How does a small helical protein cover a greasy patch while also accommodating the polar groups around it? That is the problem posed by this site on a Rha family transcriptional regulator from Chengkuizengella sp. 2205SS18-9, where phenylalanines and valines lie among threonines, glutamates and exposed backbone.

The target sequence: MNQLVYIENNRVVTDSLTVAEVFNKAHDKVLRDIKNQMGKLEEAEEQEFNIANFGVIDYKDSRGRSQEKILLTEEAFTLIAFS

The starting design, a 94-residue minibinder: PSSRLTELFNEFERTANEVIDKVAEQGEHKAVSFVVAARSMARTLAKNPNAEHAQKLRDFIVILADYFNFPDLAGEFERLAELATEIKEEIERQ

Backbone model:
């Protein structure tokens, strides 16, 4: 199952965990803010941007639990930073 | 954009590129990514000037300077923040 456009690892410049750390915010707050922006893009019929610039993935935290983070391209971060 | 505004964006980019190079030489790759992001924000702002966005660029630079705390680059981060403020003020004059 392949999408026509998707985020490439070599375009990723940061992620939601790093953003949370640098901005001194709770990670779940950062996730909500990013997802809210992605929702606005979907409502504006710009879902190709979401697919190409945000990577929603799972990772294992220090306790081995599956958690979510969002990979960001430069374009995605710029959009979030101006929101 | 005005001649003055163009000059400000050019100086921002030049200063940002100097910071990128120096941070990369120190091996601080996480910081490189964020200074590159600040440069991208300035480039976007140059295409579509907006005073509120210029303020957000300044705020972001201040956050980066505080978080990464590069003593040898404090002057450069201060210059970037000053340029973002000058860009905001120049946009407001138009």
């Amino acid at each position: 199952m392949n999408q026509l456009v998707y985020i490439e690892n070599n375009r990723v410049v940061t992620d939601s965990l790093t953003v949370a750390e640098v901005f001194n915010k709770a990670h779940d707050k950062v996730l909500r803010d990013i997802k809210n922006q992605m929702g606005k893009l979907e409502e504006a019929e710009e879902q190709e941007f979401n697919i190409a610039n945000f990577g929603v993935i799972d990772y294992k935290d220090s306790r081995g639990r599956s958690q979510e983070k969002i990979l960001l391209t430069e374009e995605a971060f710029t959009l979030i930073a101006f929101s | 954009p005005s001649s003055r505004l163009t000059e400000l964006f050019n100086e921002f980019e030049r200063t940002a590129n100097e910071v990128i190079d120096k941070v990369a030489e120190q091996g601080e790759h996480k910081a490189v990514s964020f200074v590159v992001a600040a440069r991208s924000m300035a480039r976007t702002l140059a295409k579509n000037p907006n005073a509120e966005h210029a303020q957000k660029l300044r705020d972001f630079i201040v956050i980066l300077a505080d978080y990464f705390n590069f003593p040898d680059l404090a002057g450069e981060f201060e210059r970037l923040a000053e340029l973002a403020t000058e860009i905001k003020e120049e946009i407001e004059r138009q």

Each candidate makes a change to the parent sequence, meaning the best binder so far, and the change is carried forward only if the candidate comes out ahead. Every gain, loss and tie described here, like every structure, is computed rather than measured.

Q: S3, in the binder's first helix, has no lasting contact with the target. What does S3R do?

A: The candidate comes out level with the parent sequence in the prediction. Arginine finds no partner either, which probably explains the tie.

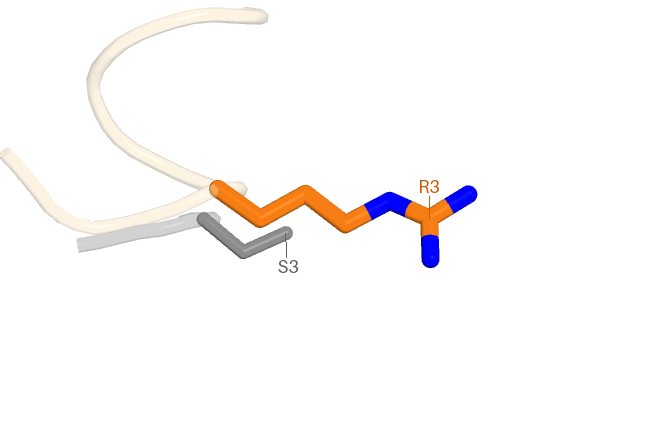
S3R, with no target residue near enough to draw; close-ups show the old side chain in gray, the new one in orange and target residues in blue. Dashes in these pictures mark polar contacts in a single prediction; the discussion ignores those that don't recur across predictions.

Q: F60, in the binder's third helix, rests against the target's F23 and F77. How does F60Y fare?

A: It comes out behind in the prediction. Tyrosine meets the same rings, so the likely cost is putting a hydroxyl into nonpolar surroundings.

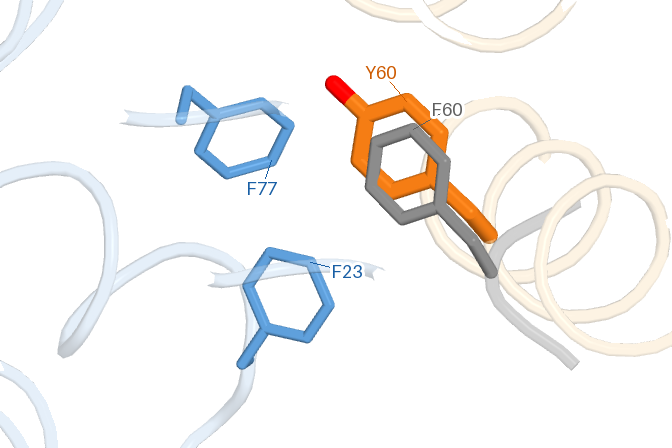
F60Y beside target F23 and F77.

Q: L64, also in helix 3, only grazes the target's V22. What happens with L64A?

A: The prediction is about even. Alanine loses touch with the target, while binder M41 picks up target F77. The leucine appears dispensable.

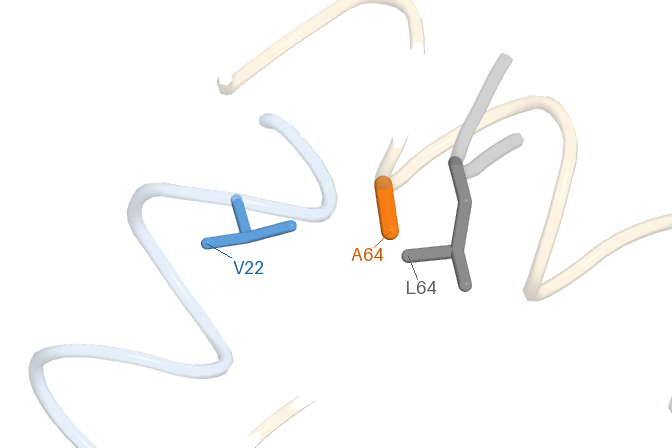
L64A with target V22.

Q: Y67 in helix 3 hydrogen-bonds to target E21 and lies against E21 and V22. What about Y67E?

A: This candidate falls behind in the prediction. Glutamate still touches V22, but it loses the hydrogen bond and brings a negative charge close to E21, which probably repels it.

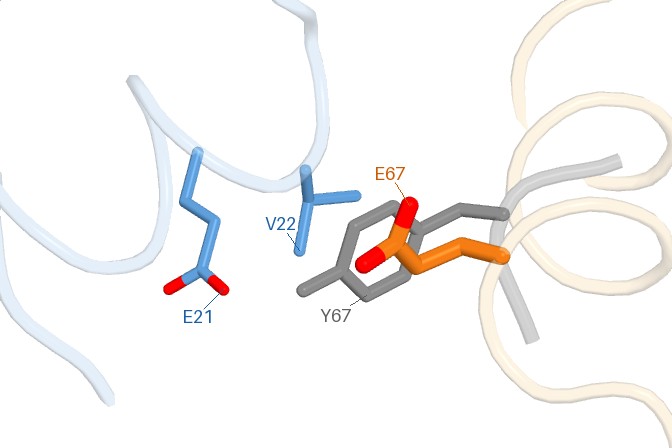
Y67E with target E21 and V22.

Q: K56 in helix 3 leans on target F82 and hydrogen-bonds to the backbone of F82 and S83. How does K56L compare?

A: The prediction puts it behind. Leucine keeps the F82 contact, but its side chain cannot donate hydrogen bonds, suggesting that lysine's polar tip matters.

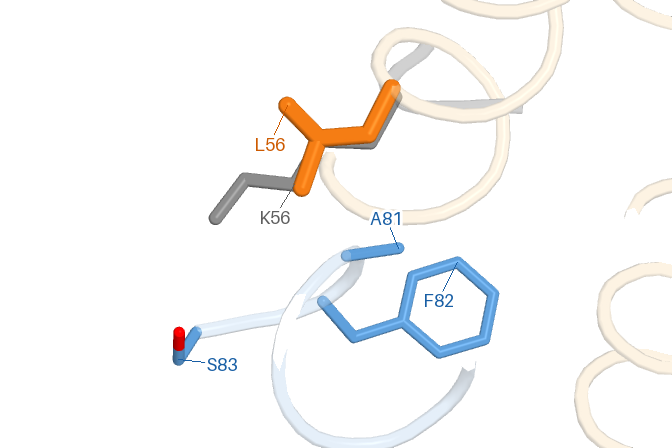
K56L near target A81, F82 and S83.

Q: S33 in helix 2 touches target V13 and hydrogen-bonds to its backbone. What follows from S33V?

A: It is roughly a tie in the prediction. Valine touches V13 without the hydrogen bond, and binder S40 loses its bond to target T78. Either these bonds contribute little or valine's packing compensates.

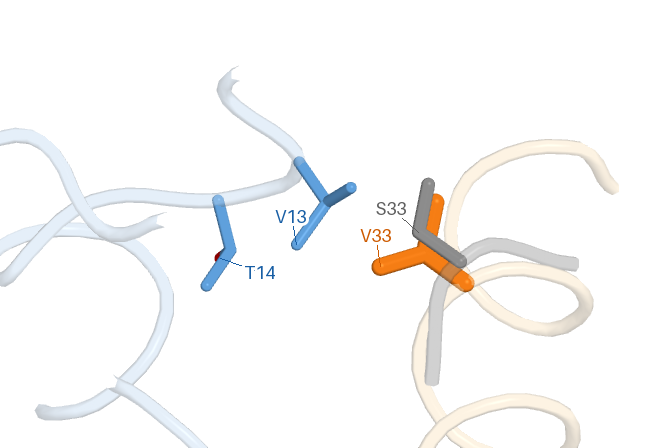
S33V beside target V13 and T14.

Q: F34 in helix 2 nestles against the target's T14, T18 and V22. What does F34R do?

A: It comes out far behind in the prediction, and the binder can no longer be placed reliably on the target. There are no trustworthy new contacts to read, but a charged side chain plausibly suits this spot much less than a nonpolar ring.

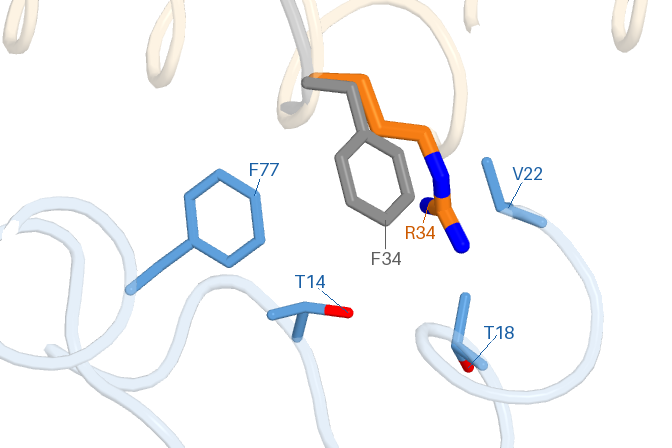
F34R laid onto the parent sequence's pose, with target T14, T18, V22 and F77.

Q: N50 sits in a binder loop, without a regular target partner. How does N50D fare?

A: The two sequences come out about level in the prediction. Aspartate also stays off the interface, where its charge presumably matters little.

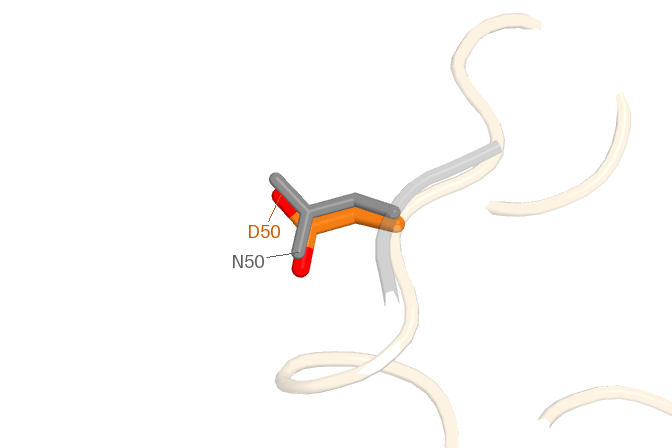
N50D, with no target residue close enough to show.

Q: Q26 in helix 1 makes no sustained contact with the target. What happens with Q26R?

A: The candidate comes out ahead in the prediction, so Q26R joins the parent sequence. Arginine makes no sustained contact either, leaving the gain unexplained by contacts. Longer-range attraction to the target's acidic residues is one possibility.

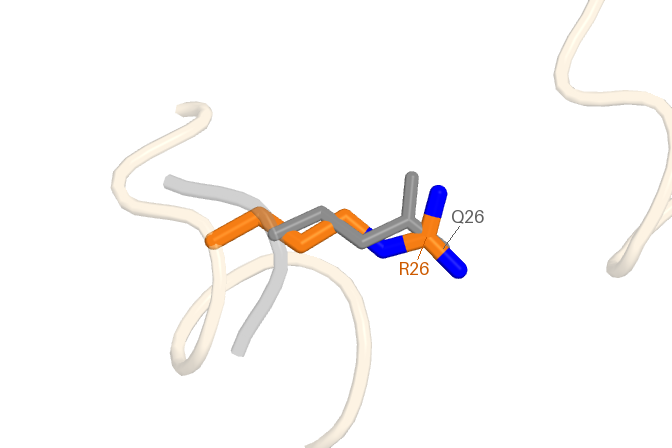
Q26R, with no target residue within drawing range.

Q: N10, another helix 1 residue, has no stable target contact. What about N10D?

A: The prediction hardly moves relative to the new parent sequence. Aspartate likewise engages nothing on the target, so this position seems to tolerate the charge.

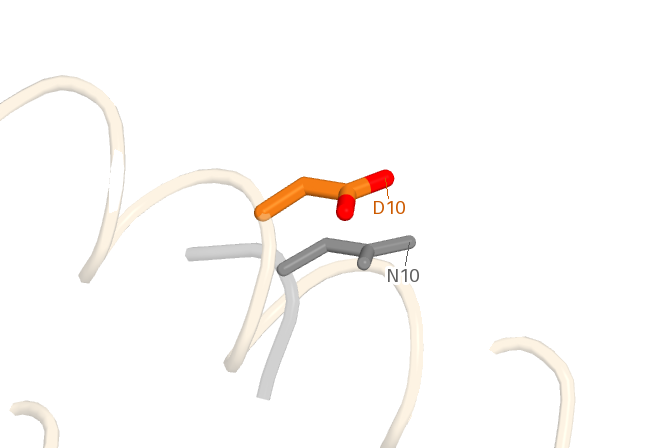
N10D, with no target residue near enough to appear.

Q: Binder K56 reaches the target's F82 and the backbone around it. What does K56G do?

A: It lands far behind in the prediction. Glycine has no lasting target contact, and packing shifts elsewhere: binder F34 trades target T14 for F23, binder F60 gains target A81, and binder S40 replaces M41 and T44 against target T78. Losing lysine's packing and hydrogen bonds together is a likely cause, and glycine may also loosen the helix.

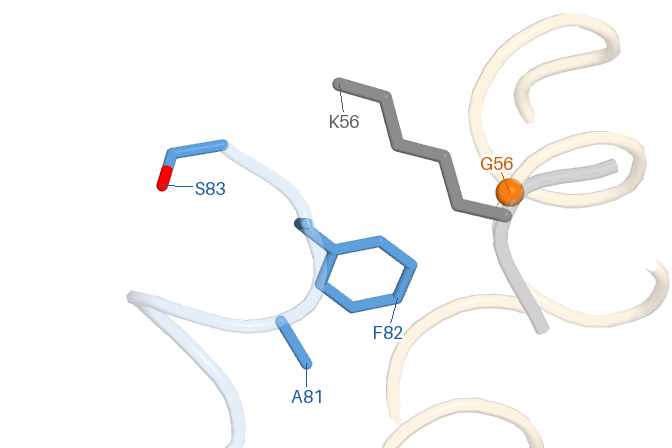
K56G with target A81, F82 and S83.

Q: V36 in helix 2 sits against target E74. How does V36A compare?

A: It draws about level in the prediction. Alanine only brushes E74, suggesting that close packing here adds little.

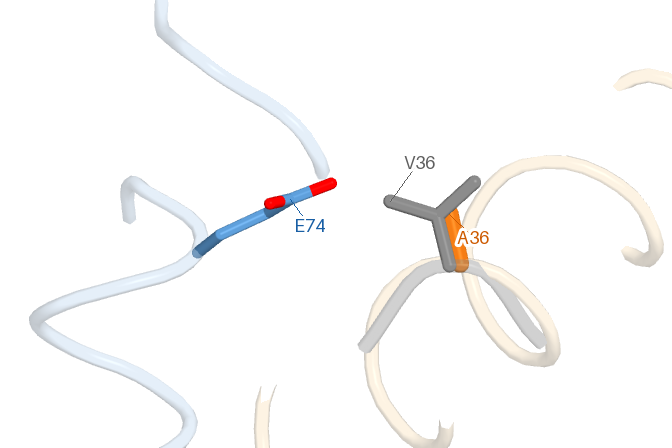
V36A beside target E74.

Q: What if K56R replaces the lysine that touches target F82 and bonds to the nearby backbone?

A: Neither sequence comes out clearly ahead in the prediction, so lysine stays. Arginine lies on F82 and bonds to the backbone of target A81, F82 and S83, while binder H53 gains a bond to the F82 backbone. Another long, positive donor apparently does the same job, with no evident benefit from the extra bonds.

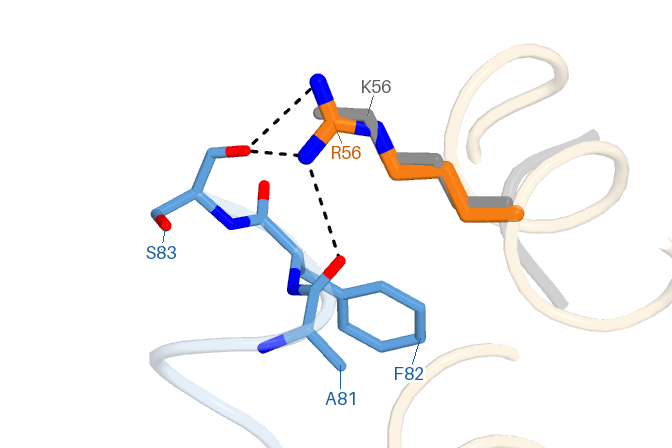
K56R near target A81, F82 and S83.

Q: H53 in helix 3 also rests on target F82. What follows from H53F?

A: The prediction places it far behind. Phenylalanine still meets F82, but binder F34 loses target T14, and binder M41 and T44 lose target T78. Histidine's smaller size or polarity may matter, though these contacts do not settle the cause.

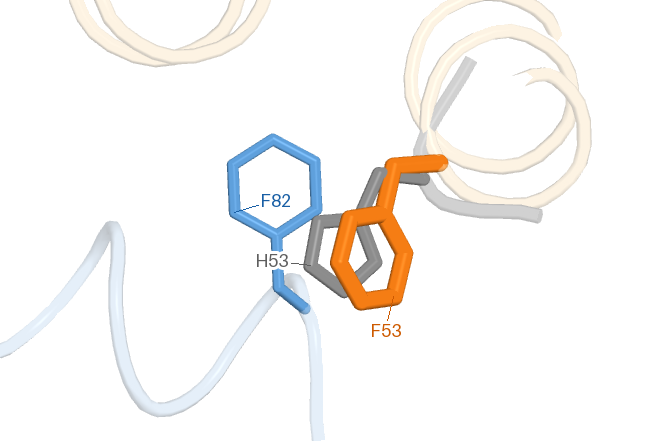
H53F beside target F82.

Q: Binder Y67 spans target E21 and V22, hydrogen-bonding to the glutamate. How does Y67L fare?

A: This one comes out far behind in the prediction. Leucine retains only V22, and binder S33 loses its bond to the target's V13 backbone. Since both glutamate and leucine fall short, tyrosine's combination of ring, reach and hydroxyl probably matters.

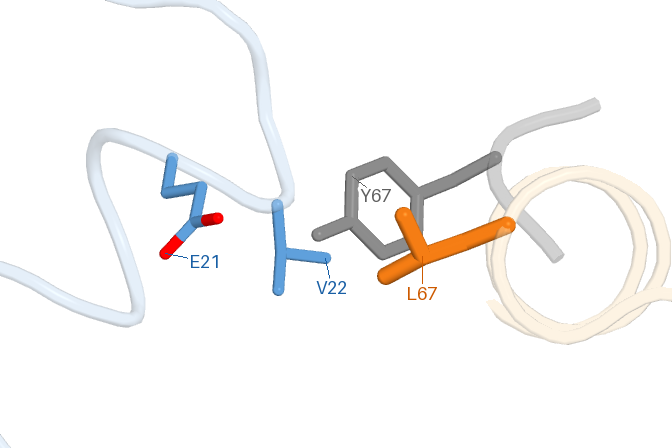
Y67L with target E21 and V22.

Q: With Q26R now present, what does K56L do to the lysine's hold on target F82 and S83?

A: Again it comes out behind in the prediction. Leucine touches F82 without the backbone bonds, and binder M41 loses target T78. Nonpolar contact alone seems insufficient here.

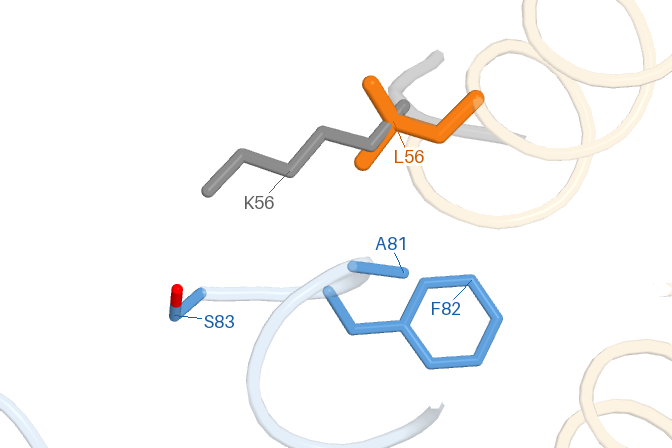
K56L alongside target A81, F82 and S83.

Q: What about K56S, which puts a small polar residue in place of that lysine beside target F82 and S83?

A: It ends up far behind in the prediction. Serine touches F82 but makes neither backbone bond. It is probably too short to reach, and it offers less packing surface than leucine.

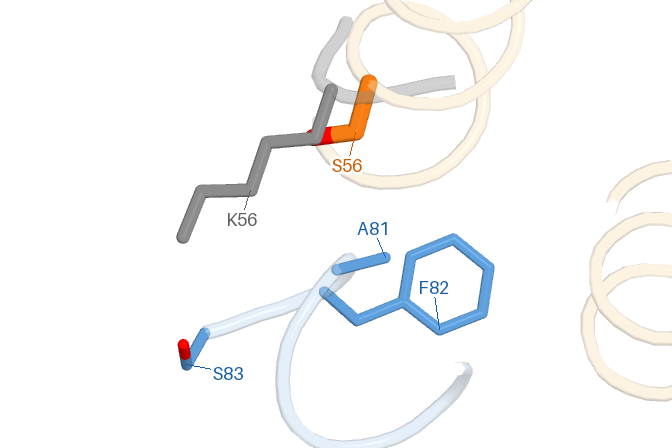
K56S with target A81, F82 and S83.

Q: Binder F60 meets the rings of target F23 and F77. What happens with F60W?

A: The prediction leaves it far behind. Tryptophan keeps both partners and adds target V22, while binder H29 and M41 gain target M1 and F77, respectively. However, binder K30, F34 and M41 lose their respective contacts with target T18, T14 and T78. The larger ring may force a poorer overall fit.

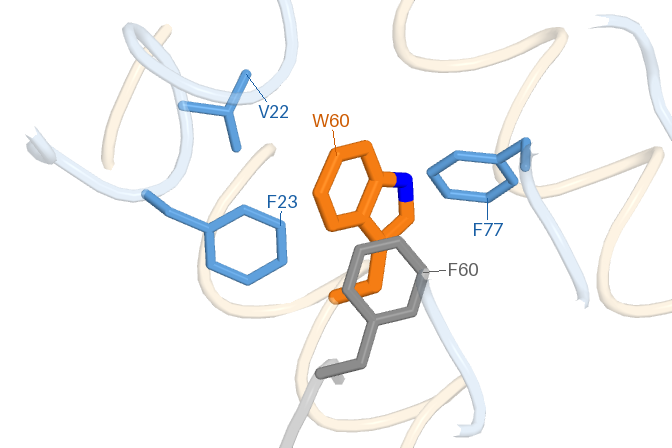
F60W among target V22, F23 and F77.

Q: Binder L64 makes only glancing contact with target V22. How does L64S compare?

A: It comes out ahead in the prediction, and L64S enters the parent sequence. Serine has no regular target partner. Elsewhere, binder F34 trades target T14 for F23, binder F60 gains target A81, and binder S40 replaces M41 and T44 against target T78. The helices may settle more favorably, but the same shifts accompany K56G, so they cannot alone explain the gain. Nor can smaller size, given the tie for L64A.

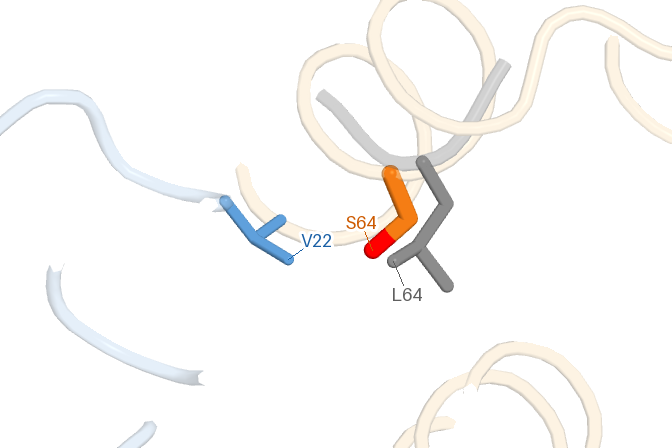
L64S with target V22.

The best design overall is Q26R/L64S, which comes out far ahead of the starting design in the prediction and has a confidently modelled interface.

Its sequence: PSSRLTELFNEFERTANEVIDKVAERGEHKAVSFVVAARSMARTLAKNPNAEHAQKLRDFIVISADYFNFPDLAGEFERLAELATEIKEEIERQ

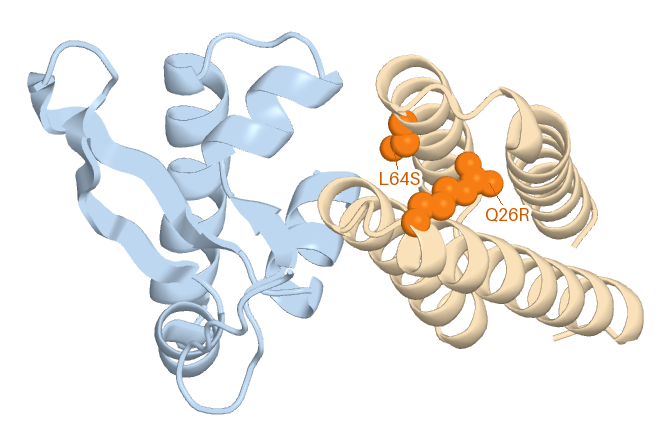
The whole final complex, with the target in pale blue, the binder in pale orange and the Q26R/L64S side chains as orange spheres.

What does this target want from a binder? The predictions favor a nonpolar center built from helices 2 and 3. Binder F34 covers target T18, V22, F23 and F77, while binder F60 meets target F23, F77 and A81. Phenylalanine is preferred at both over the alternatives tried. The binder's A37, M41 and I63 add nonpolar contact, though their importance is untested.

Around that center, the predictions favor side chains that combine packing with polarity. Binder position 56 calls for a long, positive donor, lysine or arginine, to reach the backbone at the target's end. Tyrosine at 67 suits target E21 and V22, and histidine at 53 is preferred to phenylalanine beside target F82. Binder positions 33 and 36 tolerate the modest changes tried. Arginine at 26 and serine at 64 are favored without lasting target contact, for reasons that remain uncertain.

For predicted binding, the things to avoid are a positive charge at 34, a hydroxyl or larger ring at 60, a short or purely nonpolar residue at 56, phenylalanine at 53, and an acidic or aliphatic substitute for the tyrosine at 67.